# Computed substitutions in a 93-residue minibinder against a DUF4283 domain-containing protein

The target was a DUF4283 domain-containing protein from Fagaceae, and the binder was a 93-residue minibinder.

Target sequence: MEKNSLVNTGLVGKLLSDRVINKNVIKAIILKAWRTSKSVQIVDLKENIFFFKFACEGDKKRILELGPWNIEGFPLILKRWHQNLSIEDMDFSSIPIWI

Starting design, the first parent: MRASIKITRRKKGGRPYYKVELRFRVKGKEKVLSIDLPPNASRSDLRKAVTKLLKEMAKIVKKESGVKLPPDLSPSQWNSIYKLFEHIKRLSQ

Co-folded model of the target and the binder:
Amino acid sequence: MEKNSLVNTGLVGKLLSDRVINKNVIKAIILKAWRTSKSVQIVDLKENIFFFKFACEGDKKRILELGPWNIEGFPLILKRWHQNLSIEDMDFSSIPIWI
Amino acid sequence: MRASIKITRRKKGGRPYYKVELRFRVKGKEKVLSIDLPPNASRSDLRKAVTKLLKEMAKIVKKESGVKLPPDLSPSQWNSIYKLFEHIKRLSQ
């Protein structure tokens, strides 16, 4: 149904950390750095993997385009979410760069 | 200009290596440049490889669009590339 694509205004993010960091600390830093116009819901998926549900597409596009994001010295890799995707199939081997 | 760096662990004839890819667009066409690294590659080896890819990209972009790109990245971007490499190495353990 067409409305399912509109509910998929989210990103999956993986923090490439080699050490354990408190999840609430990670979330607080992310939200402070992003300064989105509307709130972002953050859902824990796996260790260092989060789902970010944006209230509007504009915030999502801006955050995705402004990357890469660095949290506590580690990159946060962001990917678009689609209903057909499995977390296990997502490719976190690529980062954007700006030149 | 926006581009991306991808690092994957591959095997050829049973021997592991890393493929480092630089992907970008010029005039609506996607271009991919790559360099392979041995399994024991250091950060210095990675830095040299990515620098070579960035220089080649700069030549292509200048030739095709007239835009002059610096073939260098910020310290933060280098750190992200190093952390990506370390992450890919950990997946192979």
């Amino acid at each position: 149904m067409e409305k399912n694509s509109l509910v998929n205004t989210g990103l999956v993010g993986k923090l490439l950390s080699d050490r354990v960091i408190n999840k609430n600390v990670i979330k607080a830093i992310i939200l402070k750095a992003w300064r989105t116009s509307k709130s972002v819901q953050i859902v824990d998926l796996k260790e260092n993997i989060f789902f970010f549900k944006f209230a509007c597409e504009g915030d999502k596009k801006r955050i995705l385009e402004l990357g890469p994001w660095n949290i506590e010295g580690f990159p946060l890799i962001l990917k678009r979410w689609h209903q057909n995707l499995s977390i296990e199939d997502m490719d976190f081997s690529s980062i954007p760069i700006w030149i | 200009m926006r581009a991306s760096i991808k690092i994957t662990r591959r095997k050829k004839g049973g021997r592991p290596y890393y493929k480092v890819e630089l992907r970008f667009r010029v005039k609506g066409k996607e271009k991919v440049l790559s360099i392979d690294l041995p399994p024991n590659a250091s950060r210095s080896d990675l830095r040299k490889a990515v620098t070579k890819l960035l220089k080649e990209m700069a030549k292509i972009v200048k030739k095709e669009s007239g835009v002059k790109l610096p073939p260098d990245l910020s310290p933060s971007q280098w750190n992200s590339i190093y952390k990506l490499f370390e992450h890919i190495k950990r997946l192979s353990q």

All structures and all changes in binding described here were predicted by computation; none was measured.

## Step 1: A3V

The substitution A3V left predicted binding about level with the parent, which was retained. Residue 3 lies in the binder's first strand, where Ala3 paired backbone to backbone with target Ile97 and rested its small side chain against the same residue. Val3 kept that pairing and also reached target Ile99. Nearby, the backbone hydrogen bond from binder Ile5 to target Ser94 disappeared, as did the contact between binder Met57 and target Ile99. The extra nonpolar contact may simply have been offset by these losses.

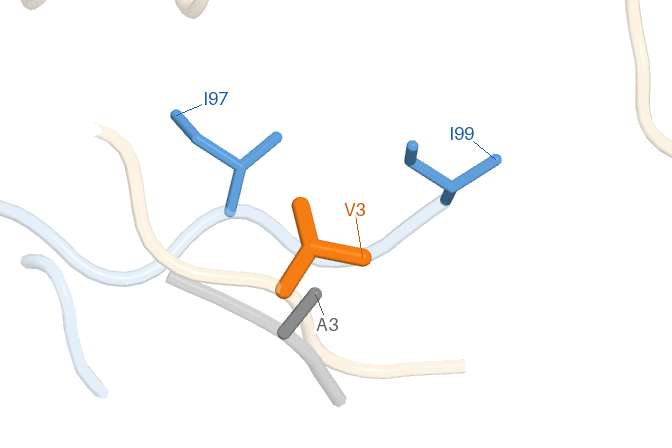
Close-up of A3V, with the old side chain in gray, the new one in orange and target residues Ile97 and Ile99 in blue. Dashes in these pictures mark polar contacts in a single prediction; the discussion ignores those that don't recur across predictions.

## Step 2: S80N

With S80N, the design was more likely to bind, by the model, and it became the new parent. Position 80 is in the binder's second helix, facing target residues Asn70, Pro75 and Ile95. Ser80 had only marginal contact with all three. Asn80 formed a hydrogen bond with target Asn70 and lay firmly against Pro75 and Ile95. The likely reason is that the longer amide side chain could meet a polar partner while still covering its nonpolar neighbors. Binder Ile81 gave up its contact with target Ile95, whereas binder Gln77 gained one with target Trp98.

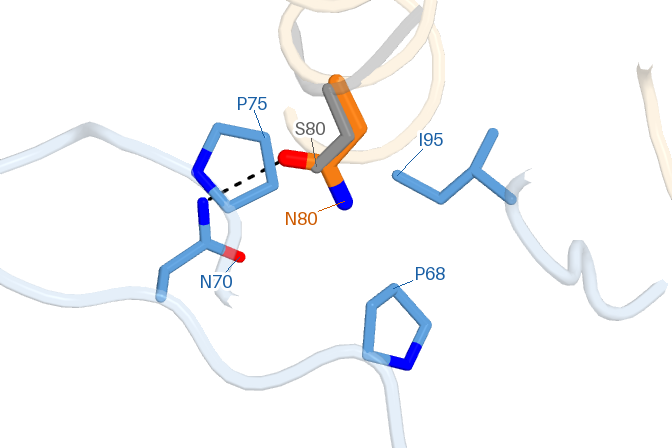
Close-up of S80N, with target residues Pro68, Asn70, Pro75 and Ile95.

## Step 3: E86D

E86D produced no meaningful change in silico, so the parent carried on. Residue 86 is in the binder's second helix, and in the parent Glu86 had no lasting contact with the target. Asp86, which carries the same negative charge on a shorter side chain, had none either. A conservative exchange at a position without contacts would be expected to matter little.

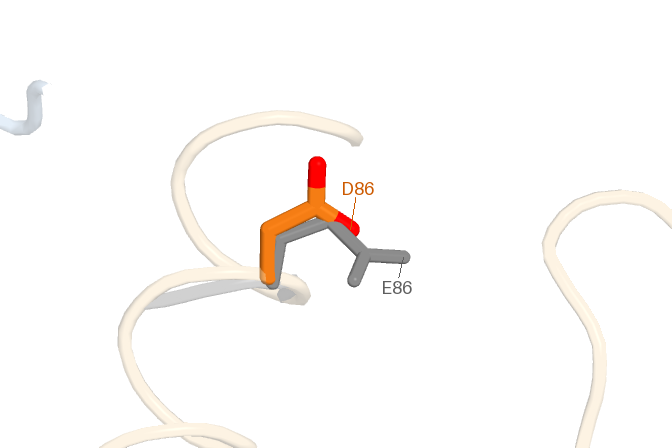
Close-up of E86D, where no target residue is close enough to be drawn.

## Step 4: N80A with K83R

The pair N80A and K83R underperformed the parent in silico and was not kept. Both residues are in the second helix. Asn80 had been hydrogen-bonded to target Asn70 and in contact with Pro75 and Ile95; Ala80 touched only Pro75. Lys83 had lain along target Phe74 and Pro75, and Arg83 did the same while adding a side-chain hydrogen bond to the backbone of target Gly73. The predicted loss may reflect the missing polar partner for target Asn70, but the two substitutions were made together, so this step cannot assign it.

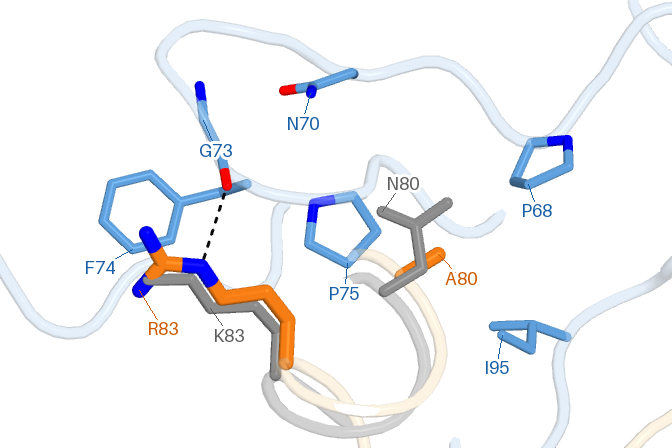
Close-up of N80A and K83R, with target residues Pro68, Asn70, Gly73, Phe74, Pro75 and Ile95.

## Step 5: S4E

S4E was predicted to bind about as well as the parent, which remained in place. Ser4, in the first strand, had made only slight contact with the target stretch from Ser94 to Ile97. Glu4 formed a hydrogen bond with target Ser94 and settled against it. At the same time, the backbone hydrogen bond from binder Ile5 to that same serine was lost. One polar contact with Ser94 thus seems to have replaced another, which would fit the flat result.

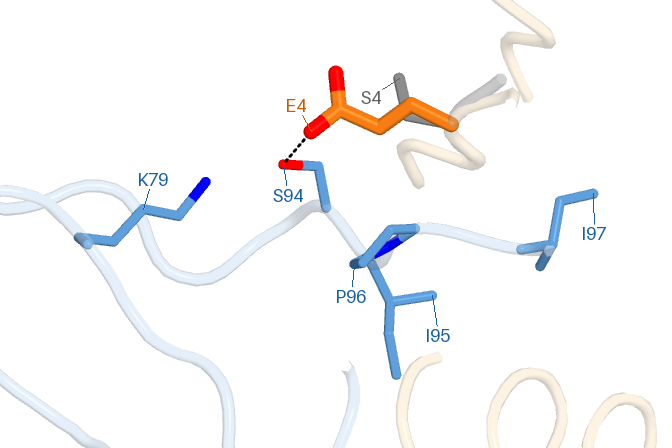
Close-up of S4E, with target residues Lys79, Ser94, Ile95, Pro96 and Ile97.

## Step 6: A3D with L84E

Together, A3D and L84E were expected to hurt binding severely, and the parent was retained. Ala3 had paired with target Ile97 in the first strand. Leu84, in the second helix, had filled a largely nonpolar site formed by target Leu16, Ser93 and Ile95. The model could not place either Asp3 or Glu84 reliably against the target, so there are no new contacts to interpret. Both substitutions put a negative charge where a nonpolar side chain had been, a plausible cause of the large loss, though the pair does not show how much each contributed.

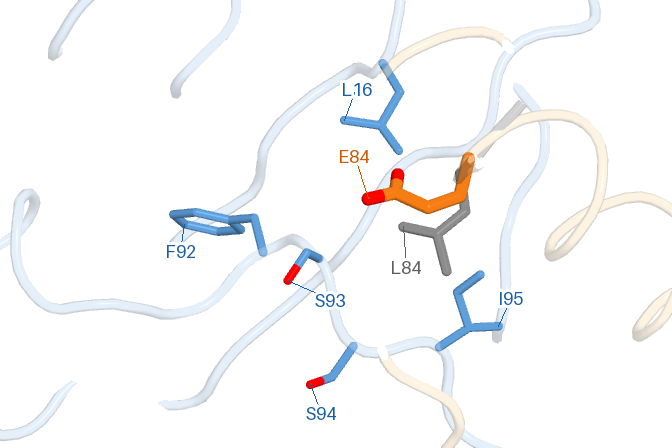
Close-up of L84E, with target residues Leu16, Phe92, Ser93, Ser94 and Ile95.

## Step 7: N80S with K83Y

The combination of N80S and K83Y was far less likely to bind, by the model, and was dropped. N80S restored the starting residue at position 80. Ser80 held the hydrogen bond to target Asn70 and the contact with Pro75, but no longer reached Ile95. Tyr83 kept Lys83's contacts with target Phe74 and Pro75 and added one with Asp18. Step 2 had already indicated that serine is the weaker choice at position 80, so part of the deficit probably arose there. The rest may come from Tyr83, but its contacts do not explain why.

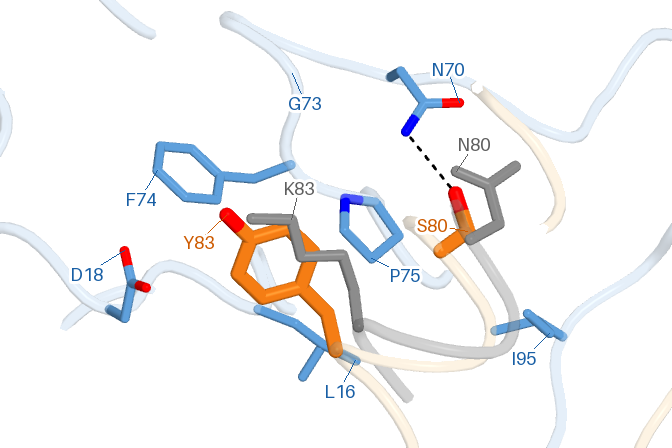
Close-up of N80S and K83Y, with target residues Leu16, Asp18, Asn70, Gly73, Phe74, Pro75 and Ile95.

## Step 8: P70Q with N80Y

P70Q and N80Y, made together, gave a predicted loss, and the parent stood. Pro70 is in a binder loop at the edge of the interface, where it grazed target Ile99; Gln70 did no more. The larger difference was in the second helix. Tyr80 lay against target Pro68, Asn70 and Pro75, but the hydrogen bond to Asn70 and the contact with Ile95 were gone. The bulky aromatic ring apparently did not make up for the amide, although the pairing leaves some doubt about the share of each substitution.

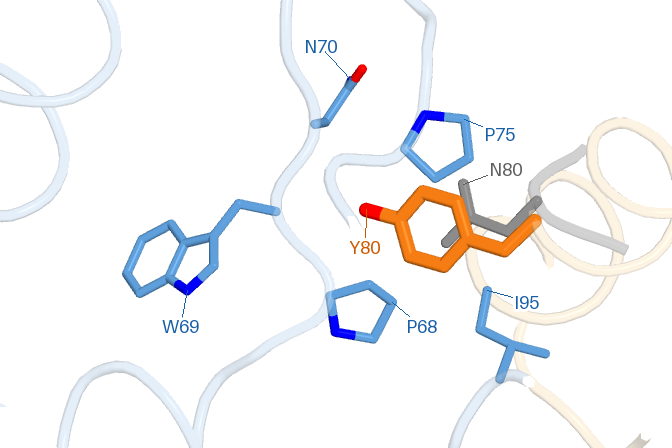
Close-up of N80Y, with target residues Pro68, Trp69, Asn70, Pro75 and Ile95.

## Step 9: K83R

On its own, K83R was neutral in silico, and the parent did not change. Arg83 rested on target Phe74 and Pro75 just as Lys83 had. Both side chains are long and positively charged, which probably explains their equivalence here. The result also bears on step 4: since K83R alone cost nothing noticeable, the loss seen there more likely came from N80A, unless the two substitutions influenced each other.

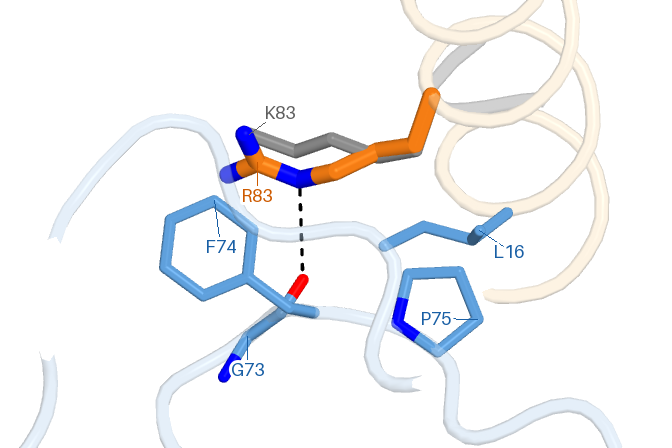
Close-up of K83R, with target residues Leu16, Gly73, Phe74 and Pro75.

## Step 10: L84R

L84R caused a large predicted loss, leaving the parent in place. In the second helix, Leu84 had been in contact with target Leu16, Ser93 and Ile95. Arg84 had no reliably modelled position, so those contacts could not be counted on. A charged side chain is poorly suited to a site lined by leucine and isoleucine. Because this substitution stood alone, it shows that a change at position 84 can by itself be enough for a severe loss, which makes L84E a strong suspect in step 6.

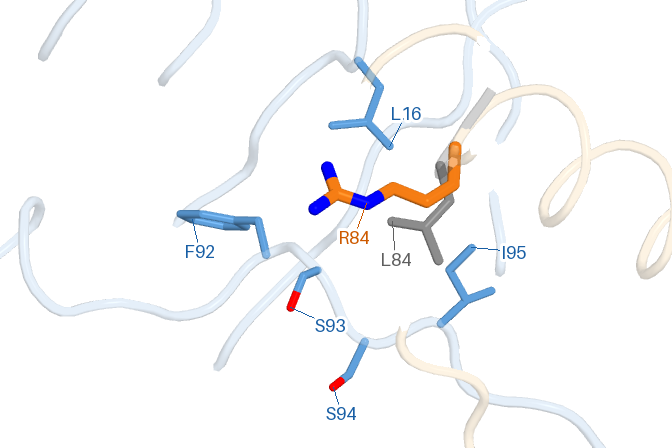
Close-up of L84R, with target residues Leu16, Phe92, Ser93, Ser94 and Ile95.

## Step 11: L54V

L54V matched the parent in predicted binding and was not carried forward. Leu54, in the binder's first helix, had only brushed target Ile97 and Ile99. The shorter Val54 stayed near Ile99 alone, while binder Leu73 picked up a contact with that residue. Position 54 appears too peripheral for this small nonpolar change to register.

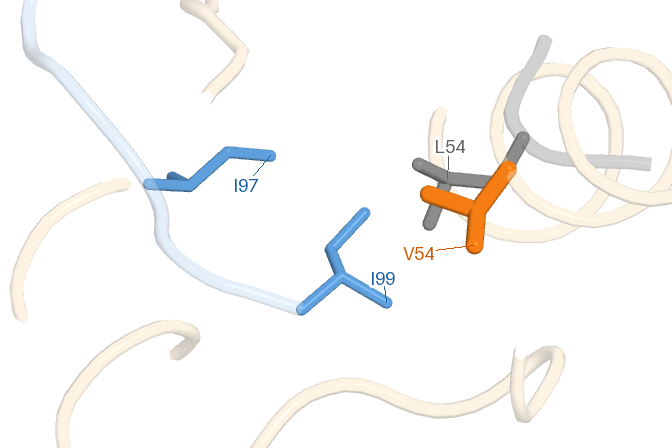
Close-up of L54V, with target residues Ile97 and Ile99.

## Step 12: K6L with L54I

K6L and L54I together greatly underperformed the parent in silico, and the parent was kept. In the first strand, Lys6 had formed a salt bridge with target Asp91 while lying against Ser93 and Ser94. Leu6 kept the serine contacts but could not form the salt bridge. Ile54 sat by target Ile97 and Ile99 much as Leu54 had. Losing the positive charge opposite Asp91 is the likelier cause, given how little L54V mattered, but K6L was not examined alone.

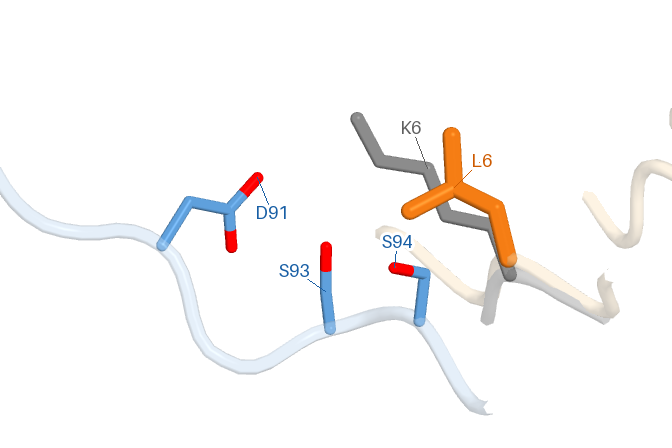
Close-up of K6L, with target residues Asp91, Ser93 and Ser94.

## Step 13: I7V with K83L

The pair I7V and K83L was predicted to be on a par with the parent, which continued unchanged. Val7, in the first strand, preserved the backbone pairing that Ile7 had made with target Ser93. Leu83, in the second helix, kept contact with target Pro75 but not with Phe74, and binder Leu84 lost its contact with target Leu16. A nonpolar side chain at position 83 can still cover a proline, which may be why the charge was dispensable.

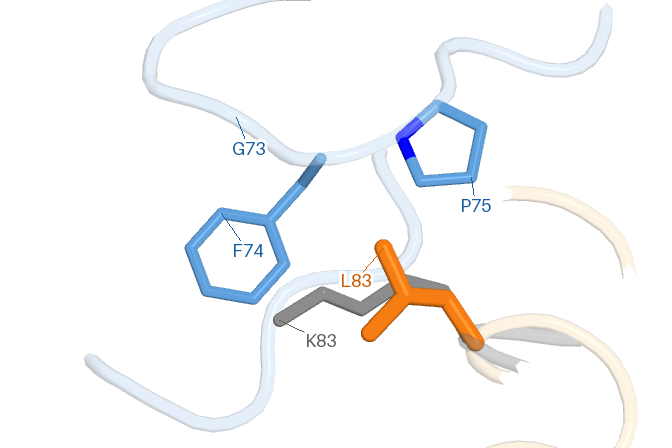
Close-up of K83L, with target residues Gly73, Phe74 and Pro75.

## Step 14: P70R

P70R brought no appreciable predicted change, and the parent remained. Arg70, like Pro70 before it, was only marginally in touch with target Ile99 from its loop. Binder Leu54 moved into closer contact with the same isoleucine. With so little contact at position 70 before or after, a small effect is unsurprising. This also makes N80Y the likelier source of the loss in step 8.

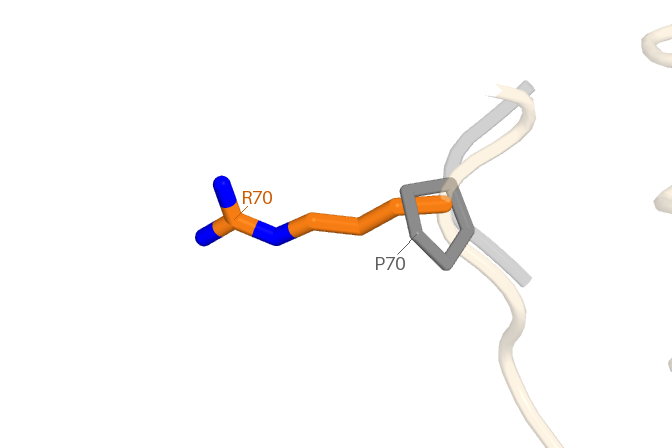
Close-up of P70R, where no target residue is close enough to be drawn.

## Step 15: I5W

I5W came out roughly equal to the parent, so no replacement was made. Ile5, in the first strand, had paired through its backbone with target Ile95, formed a backbone hydrogen bond to Ser94 and touched Ile97. Trp5 retained the pairing and spread over both Ile95 and Ile97, but the bond to Ser94 was lost. Binder Ala3, Gln77 and Leu84 also gave up contacts, with target Ile97, Trp98 and Leu16 respectively. The larger nonpolar surface may have been balanced by those losses.

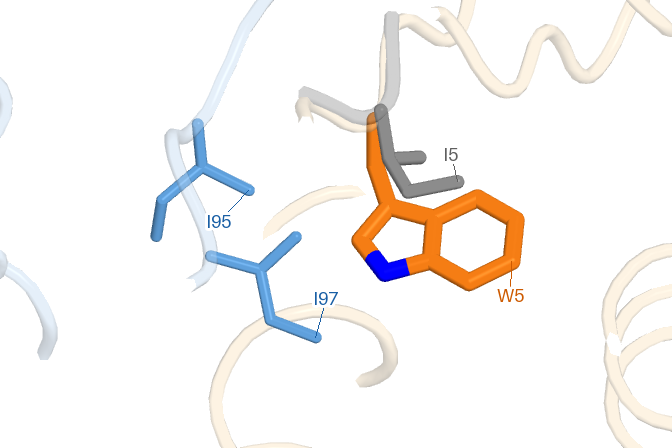
Close-up of I5W, with target residues Ile95 and Ile97.

## Step 16: L54Q with P70N

L54Q and P70N left the computed outcome essentially where it was, and the parent was retained. Gln54, in the first helix, and Asn70 of the binder, in its loop, both remained at the fringe of target Ile99. The backbone hydrogen bond from binder Ile5 to target Ser94 was lost, while binder Ile81 gained contact with target Ile97. Polar side chains were probably tolerated because neither position is closely engaged with the target.

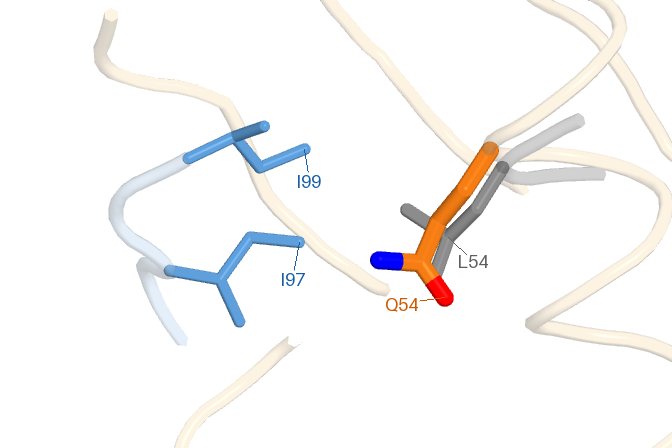
Close-up of L54Q, with target residues Ile97 and Ile99.

## Step 17: A3G with L54A

A3G combined with L54A was also predicted to bind about as well as the parent, which was kept. Gly3 preserved the backbone pairing with target Ile97 but had no side chain to lay against it. Ala54 was too short to hold any lasting contact with the target. Binder Leu73 shifted its contact from target Ile97 to Ile99. The surviving backbone pairing may explain why trimming residue 3 cost so little.

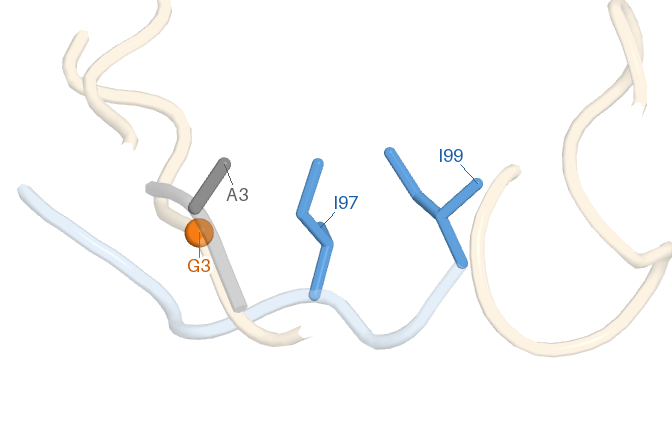
Close-up of A3G, with target residues Ile97 and Ile99.

## Step 18: S76Q with H87Y

S76Q and H87Y together outperformed the parent in silico and were carried forward as the new parent. Both positions are in the second helix. Ser76 had no steady contact with the target, whereas Gln76 formed a hydrogen bond with target Asn70 and lay against it. His87 had touched target Lys14 and Leu16; Tyr87 kept both and added Phe92. Binder Arg90 also gained a side-chain hydrogen bond to the backbone of target Ser17. New polar and aromatic contacts plausibly both helped, but the step does not separate them.

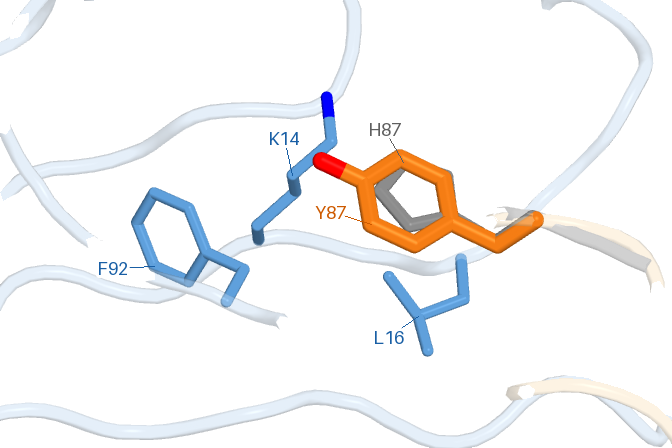
Close-up of H87Y, with target residues Lys14, Leu16 and Phe92.

## Overall best design

The best design was the product of step 18. It differed from the starting design by S76Q, S80N and H87Y, and was predicted to bind better than that design.

Final sequence: MRASIKITRRKKGGRPYYKVELRFRVKGKEKVLSIDLPPNASRSDLRKAVTKLLKEMAKIVKKESGVKLPPDLSPQQWNNIYKLFEYIKRLSQ

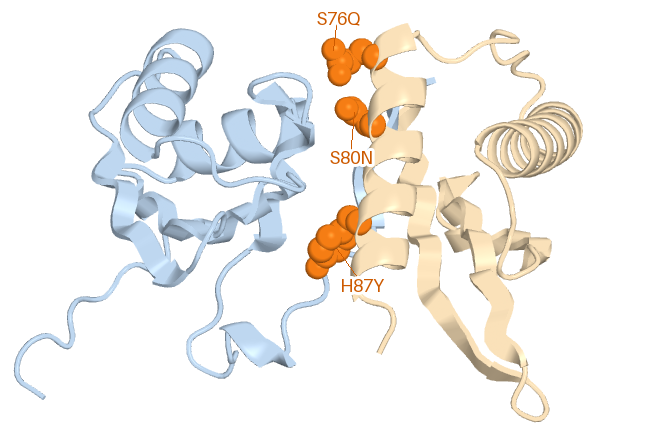
The whole final complex, with the target in pale blue, the binder in pale orange and the side chains that differ from the start as orange spheres.

## What this target favors in a binder

The predictions favor a binder strand whose backbone pairs with the target's edge from Ser93 to Ile99, as binder residues 1, 3, 5 and 7 did. Where that pairing held, side chains could vary: valine at position 3 and tryptophan at position 5 were neutral, as was glycine at position 3 alongside L54A. The extra backbone bond from Ile5 to target Ser94 seems dispensable, since it was lost in several neutral steps and is absent from the best design.

Position 84 calls for a nonpolar side chain such as leucine against target Leu16, Ser93 and Ile95. Charge should be avoided there: arginine alone brought a large predicted loss, and glutamate did so alongside A3D. Position 6 favors a positive charge facing target Asp91, although the evidence against leucine comes from a pair.

At position 80, asparagine is favored for combining a hydrogen bond to target Asn70 with contacts to Pro75 and Ile95. Serine was weaker in a direct comparison; alanine and tyrosine also appeared worse, but only in pairs. Glutamine at position 76 and tyrosine at position 87 are favored as a pair, reaching Asn70 and the Lys14, Leu16 and Phe92 patch.

Position 83 accepted arginine, and leucine alongside I7V, but tyrosine is suspect. Positions 54 and 70 tolerated varied side chains and offer little leverage. Binder Arg2, Gln77 and Asn79 also made hydrogen bonds to the target's backbone, but they were never varied, so their importance remains open.